The target was a GFA family protein from Hyphomicrobium.

Target sequence: MIVTHDISGHCLCGAITYKAKAPTHDVSVCHCSMCRRWTGGPLMYIDVEGAPTFTGHDDIGVYRSSPTGERGFCKRCGSILFWKVAGEERYTFTAGSLDAPTGLTLAKEIFIEDKPTFYDFANPTQKLYGADAMAVYTGTGDEPK

Starting minibinder sequence: NMLIEMYEAIFEAIRQVYAVLLAKNRKLRRRLRELRERGSPEDAAEIAALERELKELLKIMMGYVHMFQAVNAALKKEKRRDARRRAGLQ

Predicted complex (target, then binder):
Amino acid sequence: MIVTHDISGHCLCGAITYKAKAPTHDVSVCHCSMCRRWTGGPLMYIDVEGAPTFTGHDDIGVYRSSPTGERGFCKRCGSILFWKVAGEERYTFTAGSLDAPTGLTLAKEIFIEDKPTFYDFANPTQKLYGADAMAVYTGTGDEPK
Amino acid sequence: NMLIEMYEAIFEAIRQVYAVLLAKNRKLRRRLRELRERGSPEDAAEIAALERELKELLKIMMGYVHMFQAVNAALKKEKRRDARRRAGLQ
């Protein structure tokens, strides 16, 4: 059994709320061009375990951005809330949508090769190229650097 | 179960191809880093070529990840069906 803790969040207008369980207190950052175009900056996110619960389901918009990836947002206010694997209960939630962002650590940056030069994070982070980050899904990746 | 065995074989094949692509990706990245650290203007064409090659390689690798995810979903579904058949042999 994986030890988890409860998290919750909501969109800007409050029409959508969620509750989920997270296995860590780590925030990750994705610098890929799709995430930057979607959010207006790099995507900061938290991994969750199992199925989240939502309120305001009729207001949830979904964009299928790849054959297996879906991106969730609020249809009323536009808040960017989650990425999910299509057909699976495998979600990540935007760190900015969390109700209580305390106790979090900025731990990992993925698709580091796509990061524009105009910003850097001061935090000591594990930095992964996209190919290494994706290797997790195939079982060929191993230790982060 | 023949379907489970088939899906597991496809799993392994995808994993093996991805590992080869990942090794190539890492090799190209090392070369690109070396050229960028040198900072010689005469390397500009090779840098641009490596950047293009890495971009195309990543597209291919993403395709394999998507195939892996699809096969994994199918495998999980068939394992649930097979478990029900064994439990339902009454």

Every structure and binding outcome described here is a computed prediction rather than a measurement.

## Candidate 1: L22→V

The substitution L22→V was predicted to be a large regression from the starting design, which remained the current lead. In the binder's first helix, L22 had rested against target A131. The valine variant could not be placed reliably on the target, so its contacts were unknown, although the shorter side chain may have lacked the necessary reach.

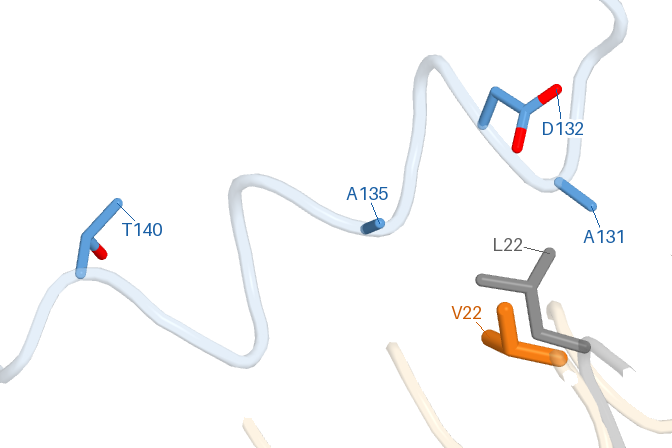
Binder L22→V, with the old side chain in gray, the new one in orange, and target A131, D132, A135 and T140 in blue. Throughout, dashed lines are the polar contacts of just the one model drawn; the text goes by what most predictions agree on, which may be fewer bonds.

## Candidate 2: Q69→I

Modeling suggested that, upon Q69→I, the binder gained affinity for the target. In the second helix, Q69 had touched target T68 and formed a hydrogen bond with it. Isoleucine gave up that bond but lay against both T68 and Y137 of the target, while binder H66 also came into contact with T68. The added nonpolar packing may have outweighed the lost bond. This candidate became the current lead.

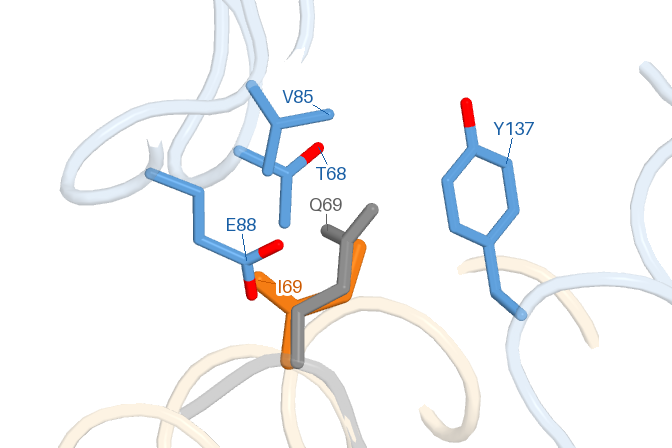
Binder Q69→I with target T68, V85, E88 and Y137.

## Candidate 3: N72→Q

The N72→Q variant was predicted to bind about as well as the current lead and was not carried forward. In the second helix, N72 had only grazed target E88. The longer glutamine brushed target R90 as well, but neither amide made a substantial contact.

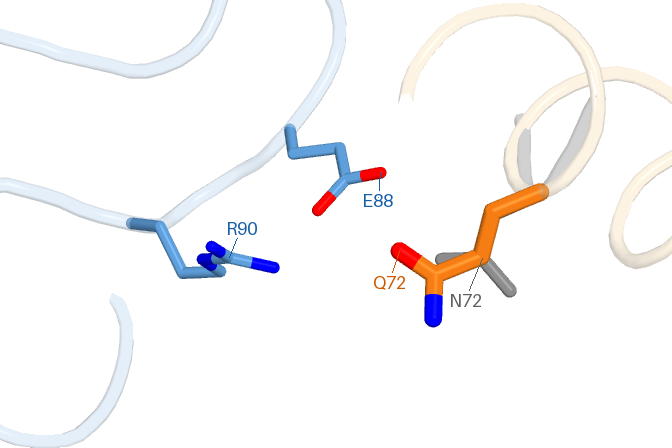
Binder N72→Q beside target E88 and R90.

## Candidate 4: H66→N

Computed binding after H66→N was on par with that of the current lead. In the second helix, both histidine and asparagine sat against target P67 and T68 and hydrogen-bonded to T68. This target loop apparently accepted either polar side chain, with no need for a ring. The lead kept H66.

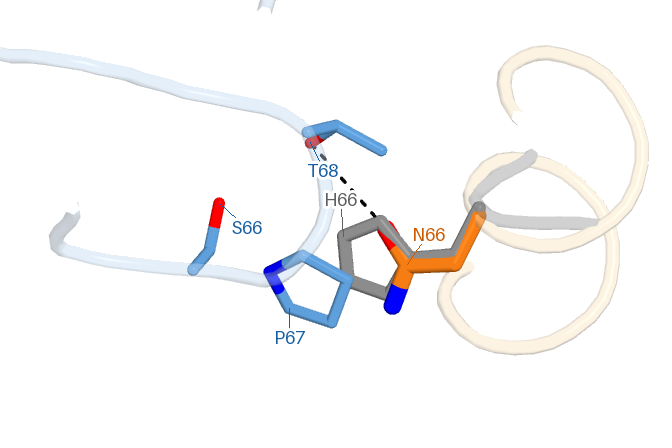
Binder H66→N with target S66, P67 and T68.

## Candidate 5: F68→A

With F68→A in place, predicted binding rose. In the second helix, F68 had leaned on Y137 and T138 in a target helix, whereas alanine touched only T138. The contacts alone did not explain the gain, though the bulky ring may have hindered a close fit. This candidate became the current lead, carrying F68→A + Q69→I.

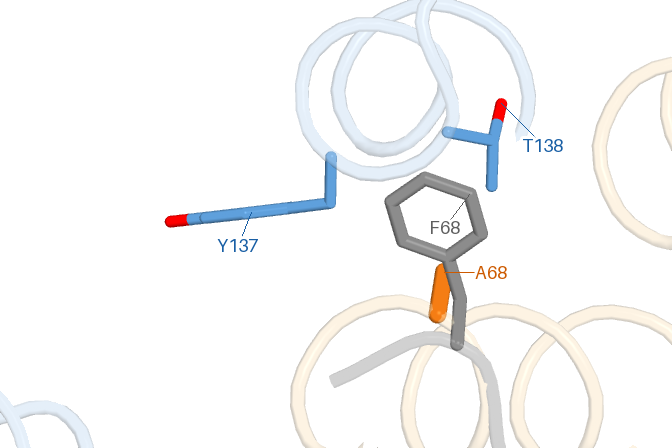
Binder F68→A beside target Y137 and T138.

## Candidate 6: A19→S

For A19→S, the prediction was essentially no change from the current lead. Alanine and serine at this first-helix position each made only glancing contact with target T140, and the added hydroxyl found no hydrogen-bonding partner on the target. The lead kept A19.

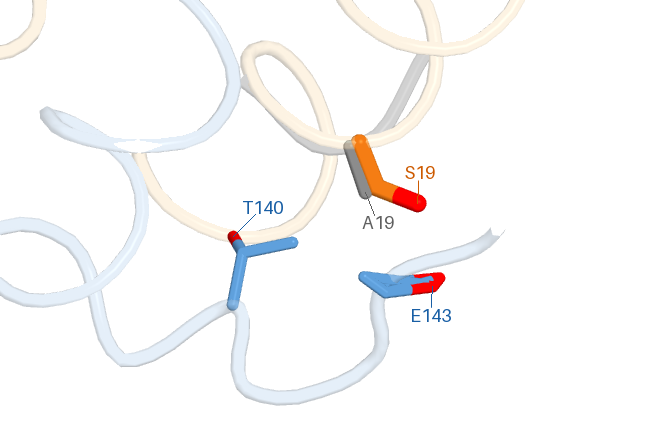
Binder A19→S with target T140 and E143.

## Candidate 7: L22→H

Modeling suggested that, upon L22→H, the binder roughly retained its affinity. In the current lead, L22 lay against target A131 and D132. Histidine preserved the A131 contact and hydrogen-bonded to D132. That bond may have offset losses elsewhere: binder R15 left target G139, binder Y18 left target T140, and binder R26 lost its salt bridge to D132. The substitution was not retained.

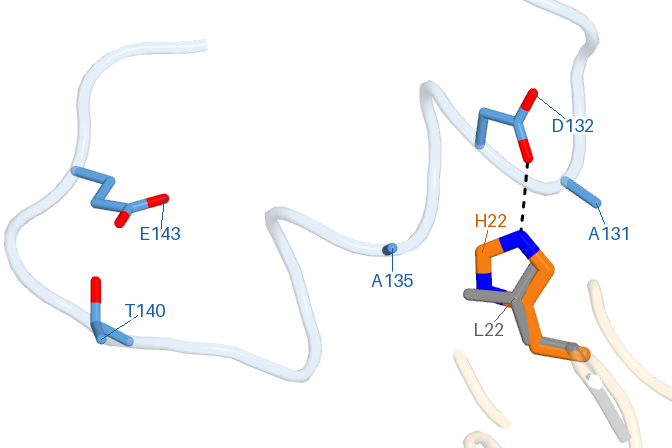
Binder L22→H with target A131, D132, A135, T140 and E143.

## Candidate 8: I69→Q

The I69→Q variant was predicted to bind about as well as the current lead, which kept I69. Glutamine maintained isoleucine's contacts with target T68 and Y137, restored the hydrogen bond to T68 and reached target V85. The backbone of binder A73 also gained a hydrogen bond to target E88.

Glutamine had fared worse than isoleucine beside binder F68, where it had not reached target Y137. The comparison suggested that the value of a side chain at position 69 depended on its neighbor.

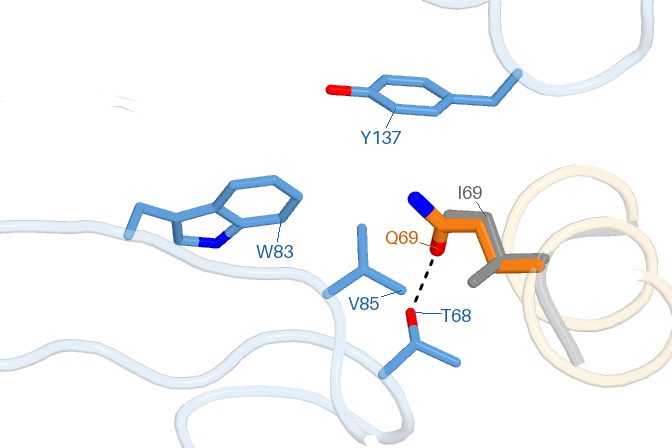
Binder I69→Q with target T68, W83, V85 and Y137.

## Candidate 9: L22→V

Predicted binding after L22→V, now made alongside binder A68 and I69, was worse than that of the current lead. Valine only skimmed target A131 and D132, where leucine had fitted closely. Binder R15 also lost contact with target G139, and binder H66 lost its hydrogen bond to target T68. Valine was probably too short to fill the site, and the lead kept L22.

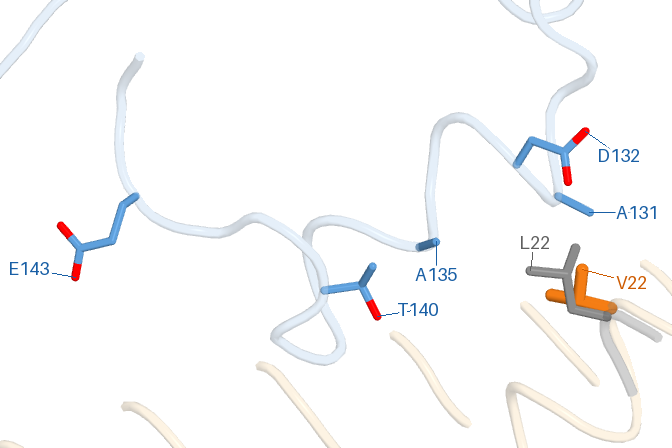
Binder L22→V with target A131, D132, A135, T140 and E143.

## Candidate 10: Y18→K

With Y18→K in place, predicted binding fell sharply. In the first helix, Y18 had hydrogen-bonded to the backbone of target A131 and lain across target A135, T138 and T140. The lysine variant gave no dependable model of the complex. A flexible, charged chain presumably could not replace a flat ring holding a hydroxyl in position. The lead was unchanged.

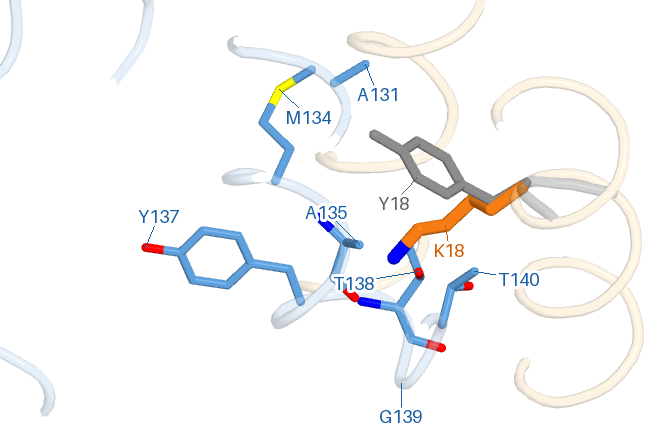
Binder Y18→K, laid onto the earlier design's pose, with target A131, M134, A135, Y137, T138, G139 and T140.

## Candidate 11: L22→F

The substitution L22→F was a predicted regression from the current lead and was set aside. Phenylalanine kept leucine's contacts with target A131 and D132 and added target T140. However, binder R15 and A68 lost touch with target G139 and T138, respectively, and the salt bridge from binder R26 to D132 disappeared. The larger ring may have shifted the interface without supplying a compensating hydrogen bond, as histidine had.

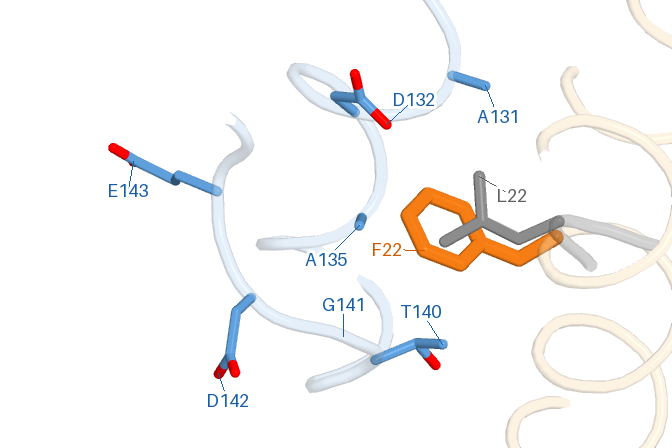
Binder L22→F with target A131, D132, A135 and T140 through E143.

## Candidate 12: R29→G

Modeling suggested that the binder's affinity was about the same upon R29→G. In the first helix, R29 had contacted target Y129 and formed a salt bridge with target D132. Glycine made no lasting contact, but binder R33 now lay against Y129 and hydrogen-bonded to it, possibly making up the loss. The lead kept R29.

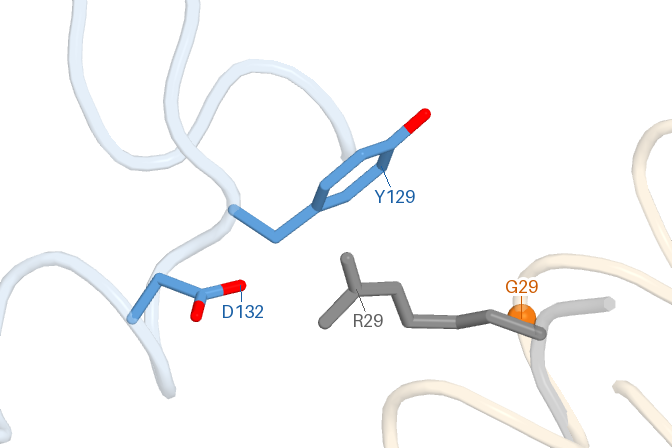
Binder R29→G beside target Y129 and D132.

## Candidate 13: Y18→E

The Y18→E variant was predicted to bind far worse than the current lead and was dropped. Its position on the target was too uncertain for contacts to be assigned. Glutamate lacked the ring that had covered target A135, T138 and T140, and its carboxylate could not donate a hydrogen bond to the backbone of target A131. Either deficit may have contributed.

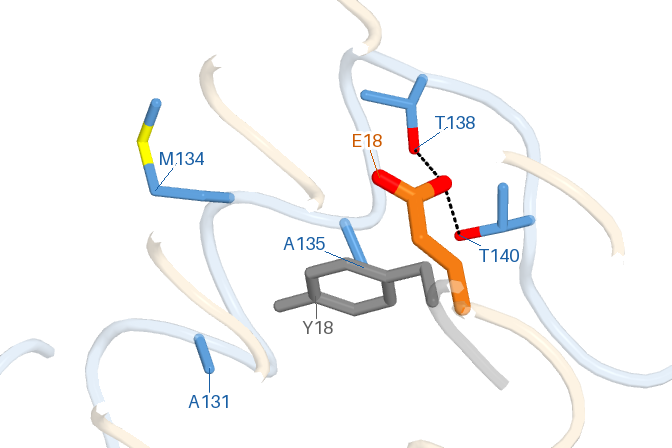
Binder Y18→E with target A131, M134, A135, T138 and T140.

## Candidate 14: L22→A

Computed binding after L22→A was far worse than that of the current lead. Leucine's contacts with target A131 and D132 vanished, and alanine formed no persistent ones. Binder Y18 also left target T140, binder R26 lost its salt bridge to D132, and binder H66 lost its hydrogen bond to target T68. Together with the valine results, this suggested that position 22 needed enough length to meet the target helix. The lead kept L22.

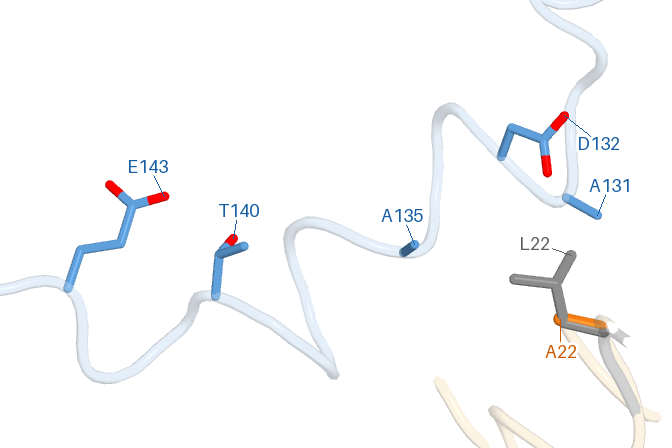
Binder L22→A with target A131, D132, A135, T140 and E143.

## Candidate 15: K76→N

With K76→N in place, predicted binding stayed about level. In the second helix, K76 had formed a salt bridge with target E88, whereas asparagine had no stable partner on the target. Salt bridges exposed to water often contribute little, which may have been the case here. The lead kept K76.

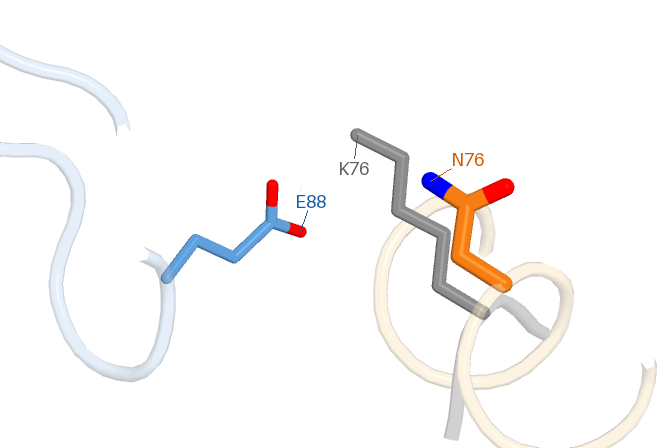
Binder K76→N beside target E88.

## Candidate 16: Y18→Q

For Y18→Q, the prediction was a large regression from the current lead, and no reliable bound arrangement emerged. Glutamine could in principle have donated a hydrogen bond to target A131, but it offered no ring to cover target A135, T138 and T140. Since it was neutral, charge alone seemed unlikely to explain the losses at this position. The lead kept Y18.

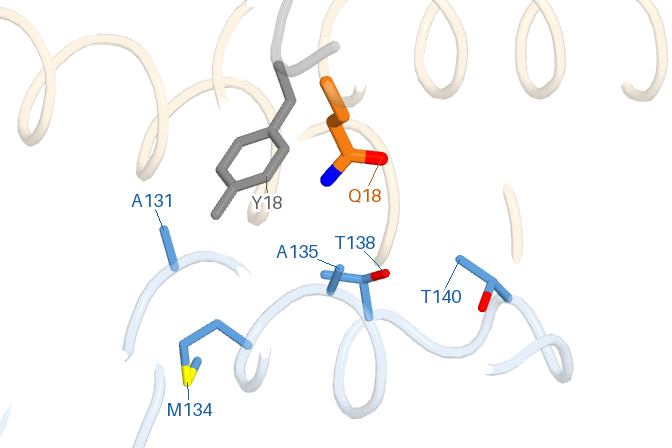
Binder Y18→Q with target A131, M134, A135, T138 and T140.

## Candidate 17: Y18→M

Modeling suggested that, upon Y18→M, the binder lost much of its affinity. Methionine touched only target T138, giving up tyrosine's bond to the target A131 backbone and its contacts with target A135 and T140. Binder R15 and L22 also parted from target G139 and D132, respectively. Nonpolar character alone appeared insufficient, although no variant separated the role of the ring from that of its hydroxyl. The substitution was not retained.

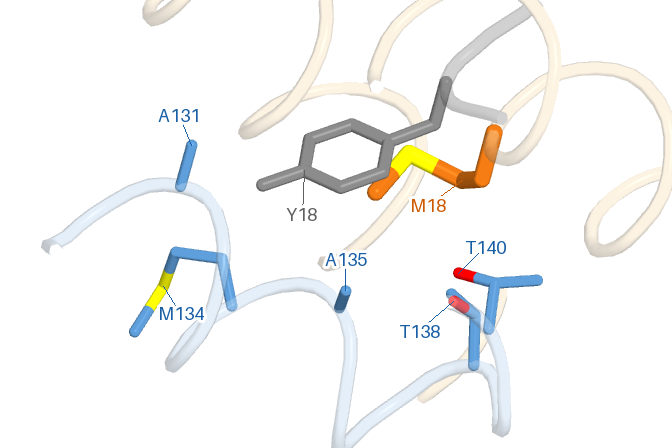
Binder Y18→M with target A131, M134, A135, T138 and T140.

## Candidate 18: R29→Y

The R29→Y variant was predicted to bind better than the current lead and replaced it. Tyrosine gave up arginine's salt bridge to target D132 but stayed against target Y129. The glycine variant had already suggested that this bridge was dispensable. Packing between aromatic rings may have supplied the gain, though the contacts alone did not establish this.

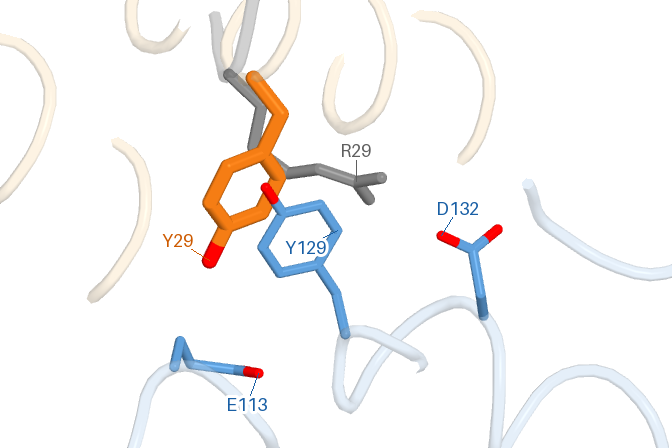
Binder R29→Y with target E113, Y129 and D132.

## The final design and the target's preferences

Candidate 18 was the best design overall. It carried R29→Y + F68→A + Q69→I and was predicted to bind far better than the start, with a confidently modeled interface.

Final sequence: NMLIEMYEAIFEAIRQVYAVLLAKNRKLYRRLRELRERGSPEDAAEIAALERELKELLKIMMGYVHMAIAVNAALKKEKRRDARRRAGLQ

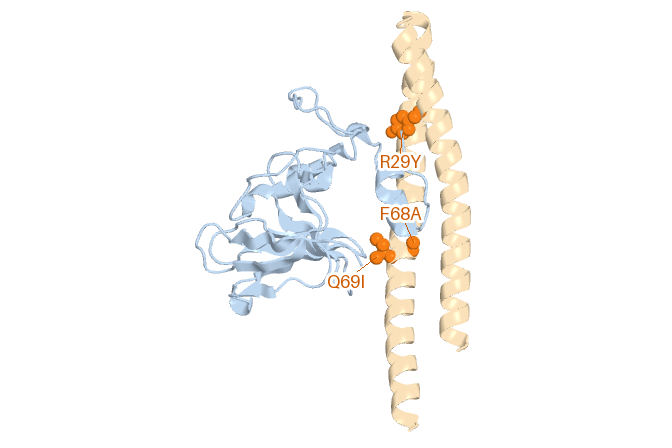
The whole final complex, with the target in pale blue, the binder in pale orange and the side chains of R29→Y + F68→A + Q69→I as orange spheres.

The predictions favored a binder whose first helix fitted closely against the target from A131 to T138. Binder Y18 was the least tolerant position tested, combining broad packing with a hydrogen bond to the target backbone. Binder position 22 favored a medium-sized side chain reaching target A131 and D132, either leucine or a hydrogen-bonding histidine. At binder position 29, tyrosine against target Y129 was preferred to arginine.

On the binder's second helix, the predictions favored a small alanine at position 68, facing target T138, and accepted either histidine or asparagine at 66 as a hydrogen-bonding partner for target T68. Binder position 69 did best when it reached both T68 and Y137 of the target, as isoleucine did and as glutamine did beside binder A68. Binder L58, M61, M62 and V65 provided nonpolar contacts with target A131, M134 and Y137 but were never varied, while the substitutions at binder positions 19, 72 and 76 made little predicted difference.

The predictions argued against lysine, glutamate, glutamine or methionine in place of binder Y18, against the short alanine and valine or the bulky phenylalanine at position 22, and against phenylalanine at position 68.